Mutating a minibinder against a Rieske 2Fe-2S domain protein

The target is a Rieske 2Fe-2S domain-containing protein from a Nitrospinaceae bacterium.

Target sequence: MPPPPEQKVEKLSIPVNQIPLGSSLVVDLQGSPVIVIHIEEGFAAFSAVCTHLGCIVKWARDEKFFKCPCHAGFFDAKGNVISGPPPEPLHAIPIEVRDETIVFV

Starting binder, the first baseline: QRFKNVEELIEEIEELEEKGKLSERRLKESKEFKEELKEDKEAAEILLDIIYEMFEDKERFGLPPVSLEESLESFQKFFKYYRKNR

Structure prediction before any mutation:
């Protein structure tokens, strides 16, 4: 009987105070880059992989959007495409806040 | 650094227009974009910072260079969005 997967969810939790309002944090979720943002509505997480050709997006804290440098793709705070070649939104990653900690669900 | 200020960005756009590589539609849009940049210098400076950061990222992530020719339409659409939503 093979053992269960080696990966543990406990290393994927983030204290909320590591991401001040308007900021972001990129984490490794099982080998995939995930970007967590703190907006007025709370916290949201997305795959940081641009939907065009797989470049890594950055969050522009003061302007509240994601930018992809490869072909000038832009996404809003909900991950929807503003402009550029990306064919679809950033992939949303489910999260919850429990006891002042962001957890991936 | 490709652009020191908004005026240099406009000059680069003008160089693209002069090369004859833009369709009639793109040329009309490009001329509109230059006027939009002149109308709102504060927003134009923010766009310039964004473009500069994208140019700087290529070596960091092993990415192809951001080409103004390929990105111009996206920058203009984003600029309209930014001005409406800031």
């Amino acid at each position: 009987m093979p053992p269960p997967p080696e990966q543990k969810v406990e290393k994927l939790s983030i204290p909320v105070n590591q991401i001040p309002l308007g900021s972001s944090l990129v984490v490794d979720l099982q080998g995939s880059p995930v970007i967590v943002i703190h907006i007025e509505e709370g916290f949201a997480a997305f795959s940081a992989v641009c939907t065009h050709l797989g470049c890594i997006v950055k969050w522009a804290r003061d302007e509240k959007f994601f930018k992809c440098p490869c072909h000038a793709g832009f996404f809003d705070a909900k991950g929807n495409v503003i402009s550029g070649p990306p064919p679809e939104p950033l992939h949303a990653i489910p999260i919850e806040v429990r006891d002042e900690t962001i957890v991936f669900v | 650094q490709r652009f020191k200020n908004v005026e240099e960005l406009i000059e680069e756009i003008e160089e693209l227009e002069e090369k004859g590589k833009l369709s009639e539609r793109r040329l009309k849009e490009s001329k509109e974009f230059k006027e939009e940049l002149k109308e709102d210098k504060e927003a134009a400076e923010i766009l310039l910072d964004i473009i500069y950061e994208m140019f700087e990222d290529k070596e960091r992530f092993g990415l192809p260079p951001v080409s103004l020719e390929e990105s111009l339409e996206s920058f203009q659409k984003f600029f309209k969005y930014y001005r409406k939503n800031r």

All structures and binding effects here are computed, and only experiments could confirm them.

1. Predicted binding after Ile46 to Ala and Phe75 to Met is far worse than that of the baseline. The binder's Ile46, in helix 3, rests against target Glu63, and its Phe75, in helix 4, covers target Ala72 and Phe74. Neither replacement keeps a stable contact, and the binder shifts. Lost nonpolar surface is the likely cost, though we cannot divide it between the mutations.

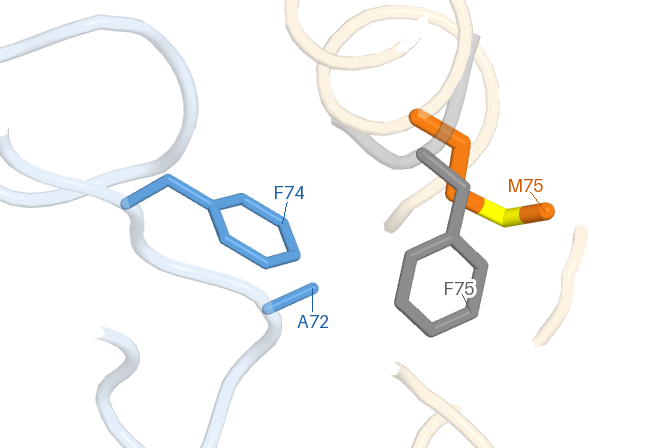
Phe75 to Met, with the old side chain in gray, the new one in orange, and target Ala72 and Phe74 in blue. Each close-up shows one of several predicted models, with close polar atoms joined by dashes; only those that persist from model to model count as bonds in the text.

2. The Ile50 to Arg variant is predicted to bind much more weakly. Ile50 lies against the target's Phe65 and Phe74, whereas with arginine the binder cannot be placed reliably. A positive charge probably suits this aromatic patch poorly, especially with target Lys67 nearby.

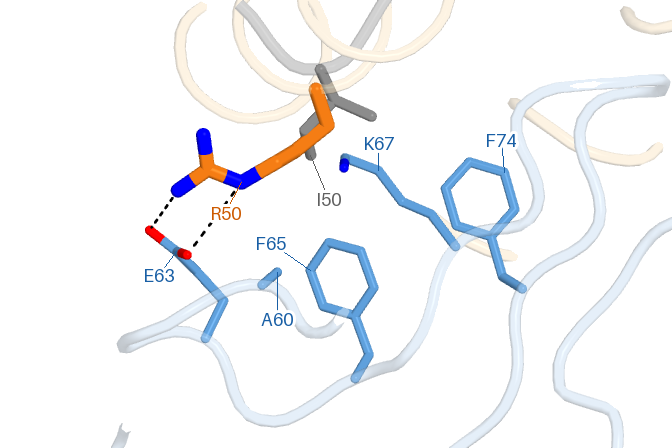
Ile50 to Arg, with target Glu63, Phe65, Lys67 and Phe74.

3. The Ile50 to Met variant is expected to lose affinity. Methionine leaves both target phenylalanines and leans on target Lys67 instead. Being nonpolar is apparently not enough here, and isoleucine's compact, branched shape may be what keeps it on the rings.

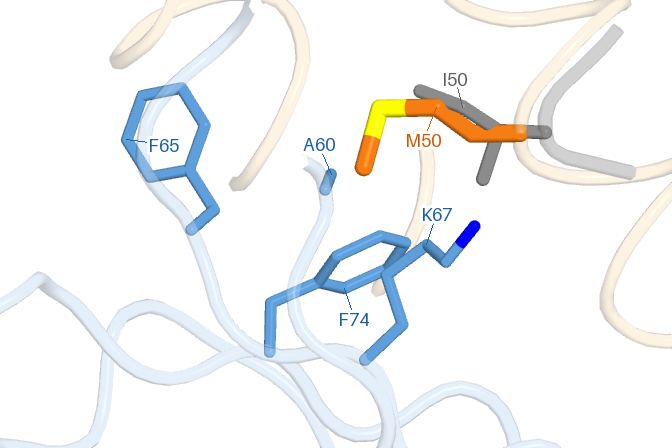
Ile50 to Met, with target Phe65, Lys67 and Phe74.

4. With Val66 to Leu, the modelled binder holds the target more tightly. From its loop in the binder, valine only grazes target Pro69 and Cys70, while the longer leucine reaches target His71. The binder's Arg60 also settles against Pro69 and hydrogen bonds to the backbone of Pro69 and Cys70. Better coverage of this target loop plausibly explains the gain, and the variant becomes the baseline.

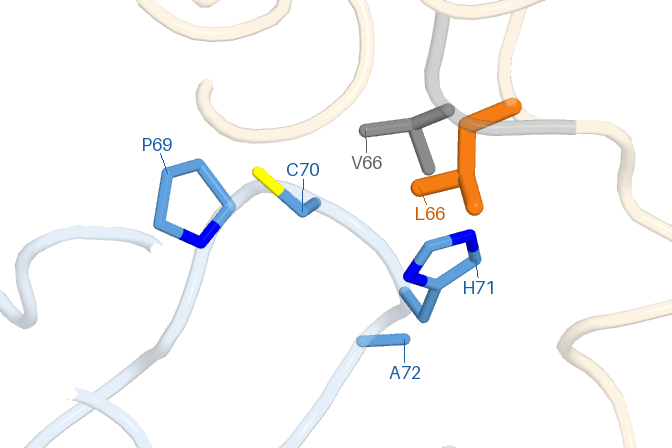
Val66 to Leu, with target Pro69, Cys70, His71 and Ala72.

5. Phe78 to Ile, placed in this baseline, shifts predicted binding unfavorably. Isoleucine meets the same target residues from helix 4, namely Phe65, Phe74 and Ile82, but its neighbors rearrange. The binder's Leu47 and Ile51 move onto the aromatic patch, Ile50 leaves it for target Glu63, and Glu53 loses its salt bridge to target Lys67. The cost may lie in that rearrangement more than at position 78 itself.

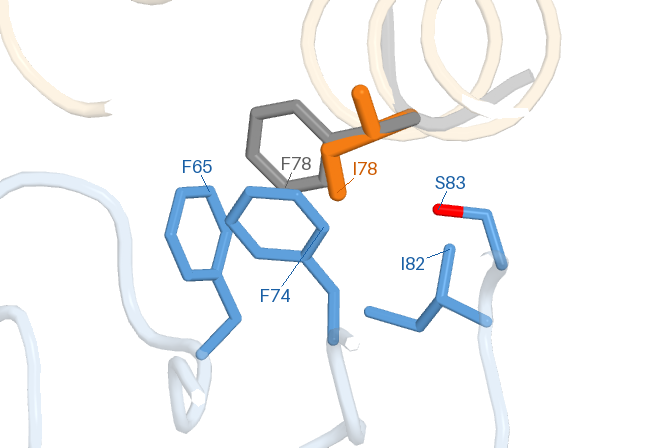
Phe78 to Ile, with target Phe65, Phe74, Ile82 and Ser83.

6. Computed binding after Glu59 to Lys and Phe78 to Leu falls far below the baseline's. Leucine keeps the phenylalanine's partners, while Lys59 gives up the glutamate's glancing contact with target Ile56, Lys58 and Cys70. The binder shifts, breaking the salt bridges from its Glu53 to target Lys67 and from its Asp57 to target Lys58. Reversing a charge near a target lysine could contribute, as could the smaller side chain at 78.

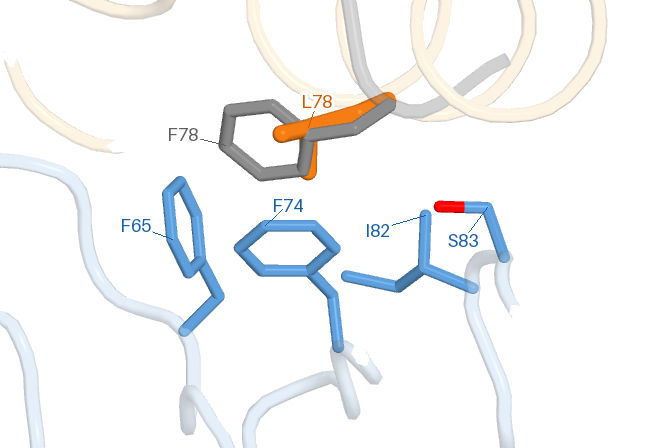
Phe78 to Leu, with target Phe65, Phe74, Ile82 and Ser83.

7. The Lys58 to Arg variant of the binder comes out much weaker in the prediction. The lysine has no lasting contact, whereas arginine reaches target Pro69 and hydrogen bonds to the Cys70 backbone. Meanwhile the binder's Arg60 leaves Pro69 and ends up near the like charge of target Lys58, and its Met54 comes off target Lys67. The arginines may be competing for one loop, though that hardly accounts for so large a drop.

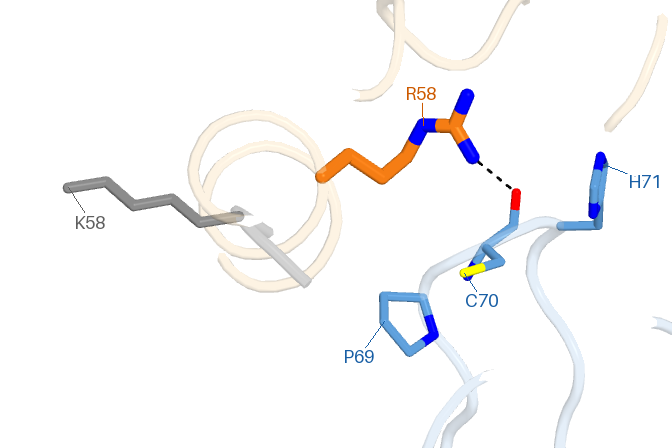
Lys58 to Arg, with the old binder laid onto the new pose, and target Pro69, Cys70 and His71.

8. The Ile46 to Val variant gives up some predicted affinity. Valine, a carbon shorter, still touches target Glu63. Farther along helix 3, the binder's Lys58 takes over from Arg60 at target Pro69 and Cys70. The local contacts show no clear cause, though the result fits a preference for isoleucine's extra bulk.

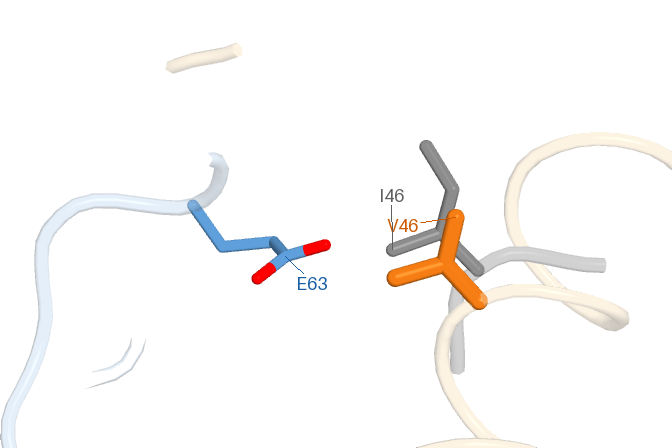
Ile46 to Val, with target Glu63.

9. With Phe78 to Glu, the binder is expected to hold the target far more loosely. No trustworthy arrangement of the complex emerges. The phenylalanine sits among target Phe65, Phe74 and Ile82, where a carboxylate would presumably have to shed water with little to compensate it.

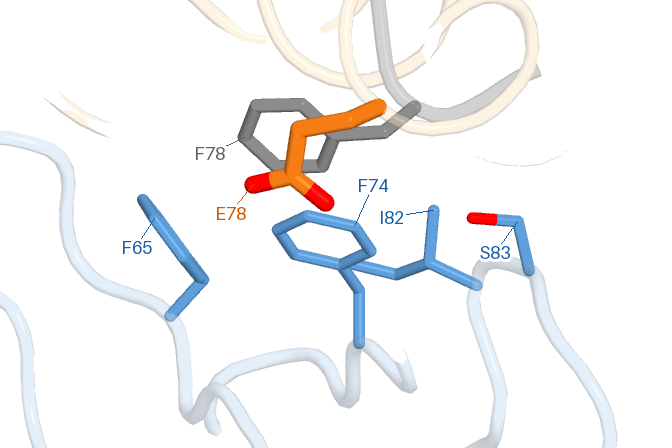
Phe78 to Glu, with the variant laid onto the earlier design's pose, and target Phe65, Phe74, Ile82 and Ser83.

10. Glu59 to Gln moves computed binding sharply in the unfavorable direction. Glutamine loses even the glutamate's marginal contacts. The binder's Lys58 again replaces Arg60 at target Pro69 and Cys70, and Arg60 sits close to target Lys58. Since both substitutions at 59 remove a negative charge, I suspect the glutamate helps offset this cluster of positive side chains.

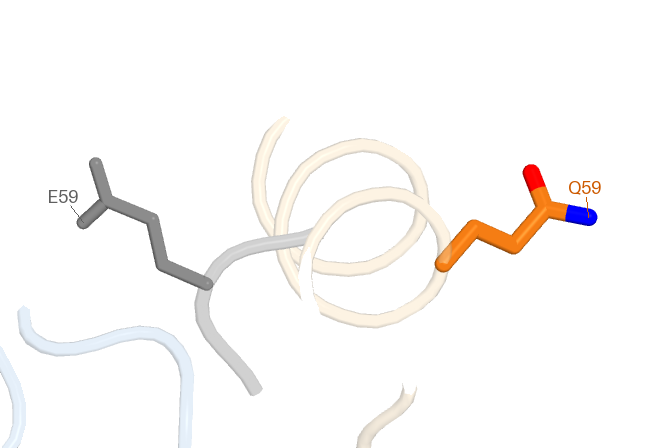
Glu59 to Gln, with the old binder laid onto the new pose and no target residue close enough to draw.

11. After Phe78 to Tyr, predicted binding is much poorer than the baseline's. Only a hydroxyl is added, yet the binder no longer docks convincingly. The site formed by target Phe65, Phe74 and Ile82 may have neither room nor a hydrogen-bond partner for a polar tip on the ring.

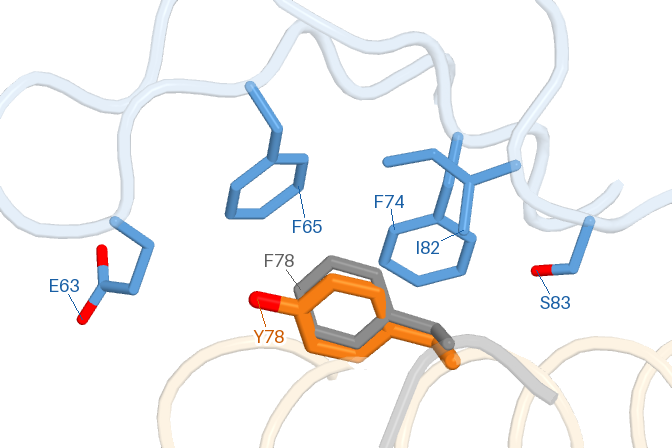
Phe78 to Tyr, with target Glu63, Phe65, Phe74, Ile82 and Ser83.

12. The Phe61 to Met variant binds more strongly in the model. Phenylalanine makes no consistent contact from this spot in helix 3, while methionine lies against target Cys55 and Cys70, probably because its flexible chain can reach where a rigid ring cannot. The binder's Lys58 takes over the hydrogen bond to the Cys70 backbone, and Arg60 moves near target Lys58. That exchange also appears in weaker variants, so it is a poor guide to outcome. This variant is the new baseline.

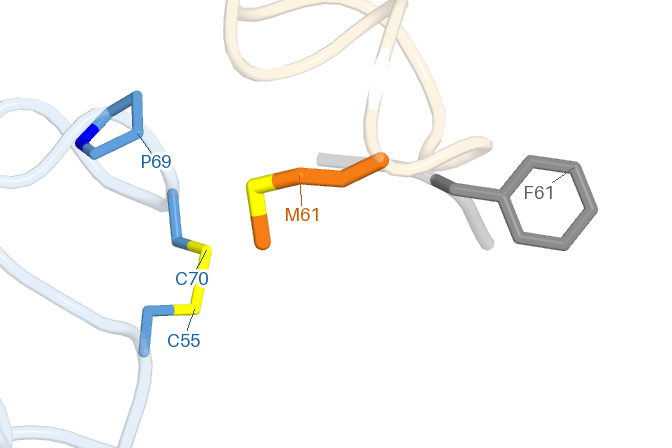
Phe61 to Met, with target Cys55, Pro69 and Cys70.

13. The variant with Ile50 to Leu and Lys77 to Ile is predicted to lose a great deal of affinity. Leucine keeps target Phe65 but trades Phe74 for Lys67, while Ile77 touches target Ser83 just as the lysine does. The drift off Phe74 recalls methionine at 50, but the mutation at 77 may share the cost.

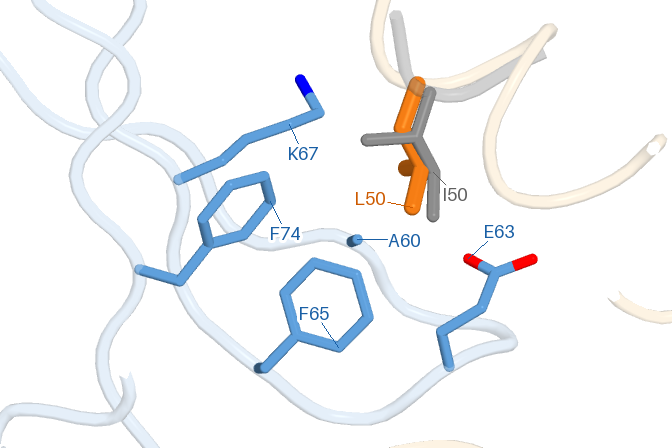
Ile50 to Leu, with target Glu63, Phe65, Lys67 and Phe74.

14. With Met54 to Arg, the computed grip on the target is far looser. Methionine spans target Lys67, Pro69, Ala72 and Phe74. Arginine keeps Pro69, touches target Cys68 and hydrogen bonds to the backbone of Cys68 and His71, but abandons the rest. The binder's Tyr82 also loses a hydrogen bond to target Glu63. The new polar bonds apparently cannot repay the loss of nonpolar packing at the center of the interface.

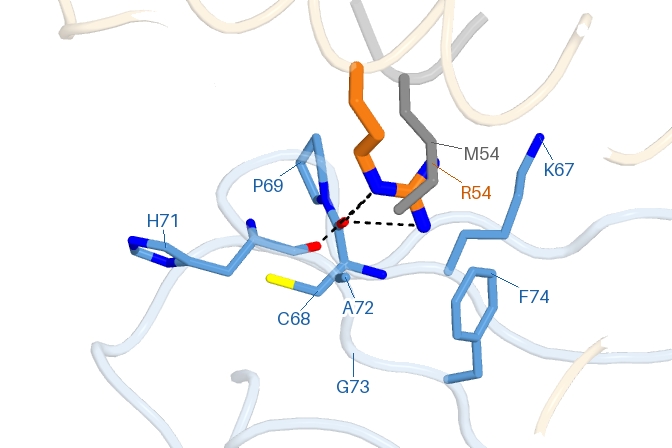
Met54 to Arg, with target Lys67, Cys68, Pro69, His71, Ala72 and Phe74.

15. Met54 to His and Lys77 to Tyr together shift predicted binding heavily for the worse. The placement is too uncertain to read new contacts from. A rigid, polar histidine seems a poor substitute for methionine against target Pro69, Ala72 and Phe74, although a bulky tyrosine beside target Ser83 could also be responsible.

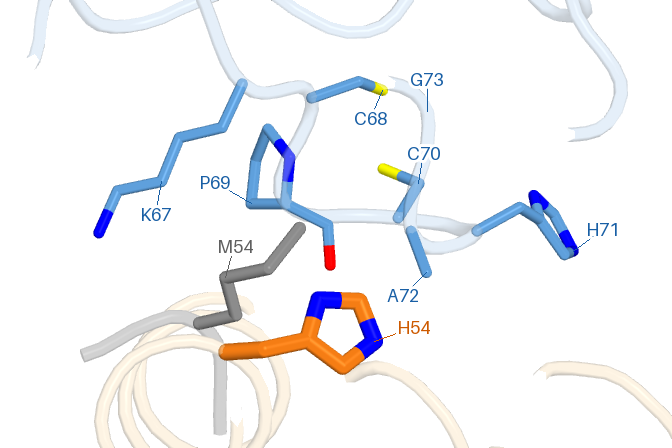
Met54 to His, with target Lys67, Cys68, Pro69, His71 and Ala72.

16. Modelled binding after Ser71 to Val is worse than that of the baseline. The serine, in helix 4, just brushes target Ala72, and valine makes no persistent contact. The binder's Leu63 replaces Met61 against target Cys70, and its Tyr82 loses the hydrogen bond to target Glu63. A beta-branched residue may sit awkwardly in this helix, but the contacts leave the cause open.

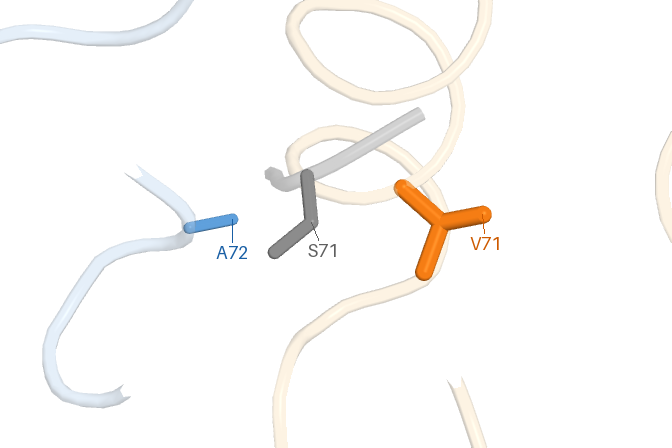
Ser71 to Val, with target Ala72.

17. The variant carrying Leu66 to Phe and Tyr82 to Met is expected to bind more weakly. Phe66 keeps target His71 and adds Pro69 and Ala72. Met82, however, loses both the tyrosine's packing and its hydrogen bond with target Glu63, and the binder's Ile50 slips off target Phe74. Those losses may outweigh the broader loop contact, though neither mutation is tested alone.

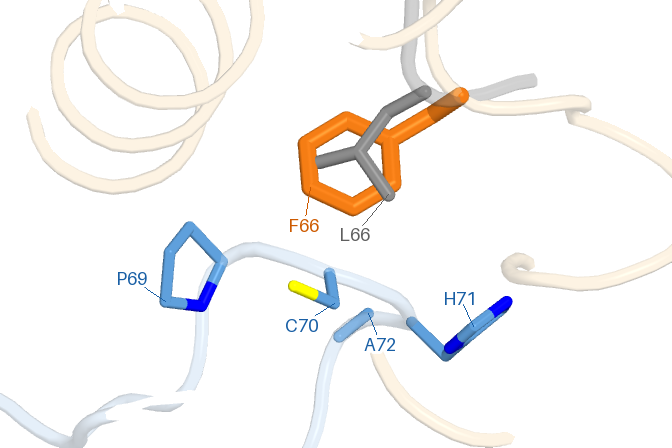
Leu66 to Phe, with target Pro69, His71 and Ala72.

18. The variant with Phe78 to Ile and Tyr81 to Gln drops in predicted affinity. Ile78 retains target Phe65, Phe74 and Ile82, and Gln81 still touches Ile82, while the binder's Tyr82 loses its hydrogen bond to target Glu63. Removing both neighboring rings may leave this hydrophobic patch too thinly covered.

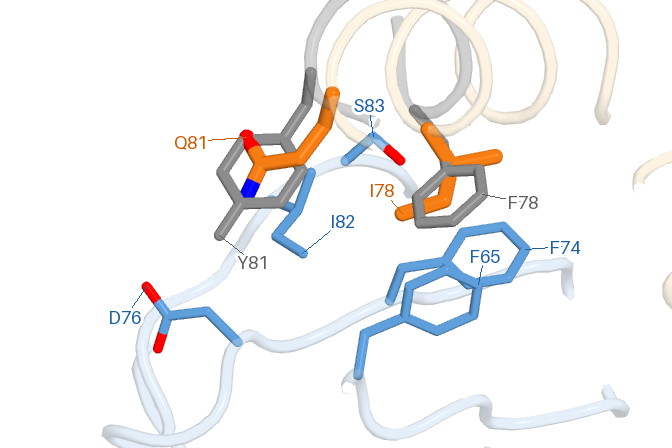
Phe78 to Ile and Tyr81 to Gln, with target Phe65, Phe74, Asp76, Ile82 and Ser83.

19. With Glu53 to Asp and Phe78 to Ile, the binder is predicted to hold the target more tightly. The shorter aspartate keeps the salt bridge to target Lys67, and Ile78 keeps the phenylalanine's partners. The binder's Tyr81 now reaches target Phe65, and its Ile50 adds target Glu63 without leaving the aromatic patch. In exchange, binder Met54 comes off Lys67, Met61 comes off target Cys70, and Tyr82 loses its hydrogen bond to Glu63. Ile78 alone fared worse in an earlier baseline, where the Lys67 bridge broke, so aspartate may suit the repacked interface better. That is an inference, since Asp53 is never tested alone. Both mutations are kept.

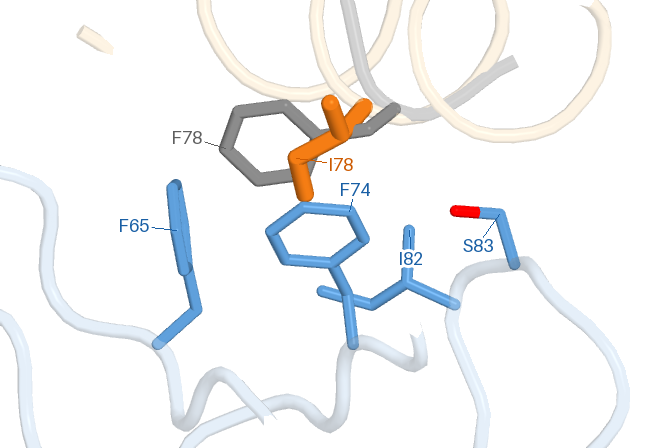
Phe78 to Ile, with target Phe65, Phe74, Ile82 and Ser83.

The best design overall carries Val66 to Leu, Phe61 to Met, Glu53 to Asp and Phe78 to Ile. It has a confidently modelled interface and is predicted to bind far better than the starting binder.

Final sequence: QRFKNVEELIEEIEELEEKGKLSERRLKESKEFKEELKEDKEAAEILLDIIYDMFEDKERMGLPPLSLEESLESFQKIFKYYRKNR

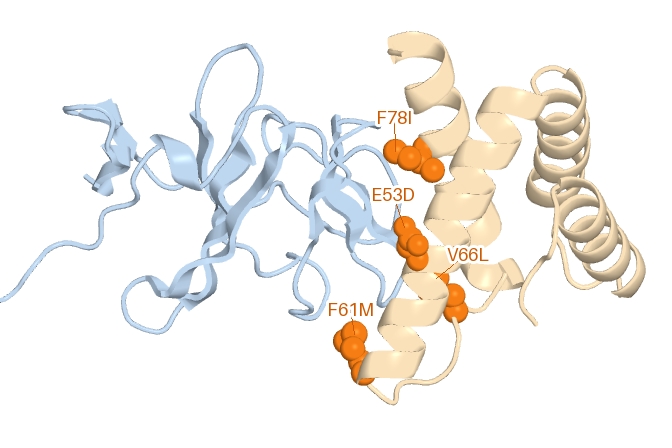
The final complex, with the target in pale blue, the binder in pale orange, and the side chains that differ from the start as orange spheres.

The predictions favor a close nonpolar fit over the target's Phe65, Ala72, Phe74 and Ile82. The binder supplies it with isoleucine at 50, methionine at 54, phenylalanine at 75, tyrosine at 81 and a hydrophobic residue at 78, where isoleucine comes out ahead only in the variant that also has Asp53. Every variant with a charged or polar group at 50, 54 or 78 fares much worse, and even nonpolar substitutes for Ile50 lose target Phe74.

Around that core, the models favor acidic binder residues at 53 and 57, facing target Lys67 and Lys58, and keeping the glutamate at 59. Binder Ile46 and Tyr82 rest against target Glu63, and binder Ser74, never varied, hydrogen bonds to target Ser83 and the backbone of Ala72 and Gly84.

Along the target's Pro69 to His71 loop, the predictions prefer leucine at binder position 66, lysine over arginine at 58, and methionine over phenylalanine at 61, although Met61 has no firm contact in the final model. They argue against shrinking the binder's Ile46, putting valine at 71, or trading nonpolar packing in the core for extra hydrogen bonds.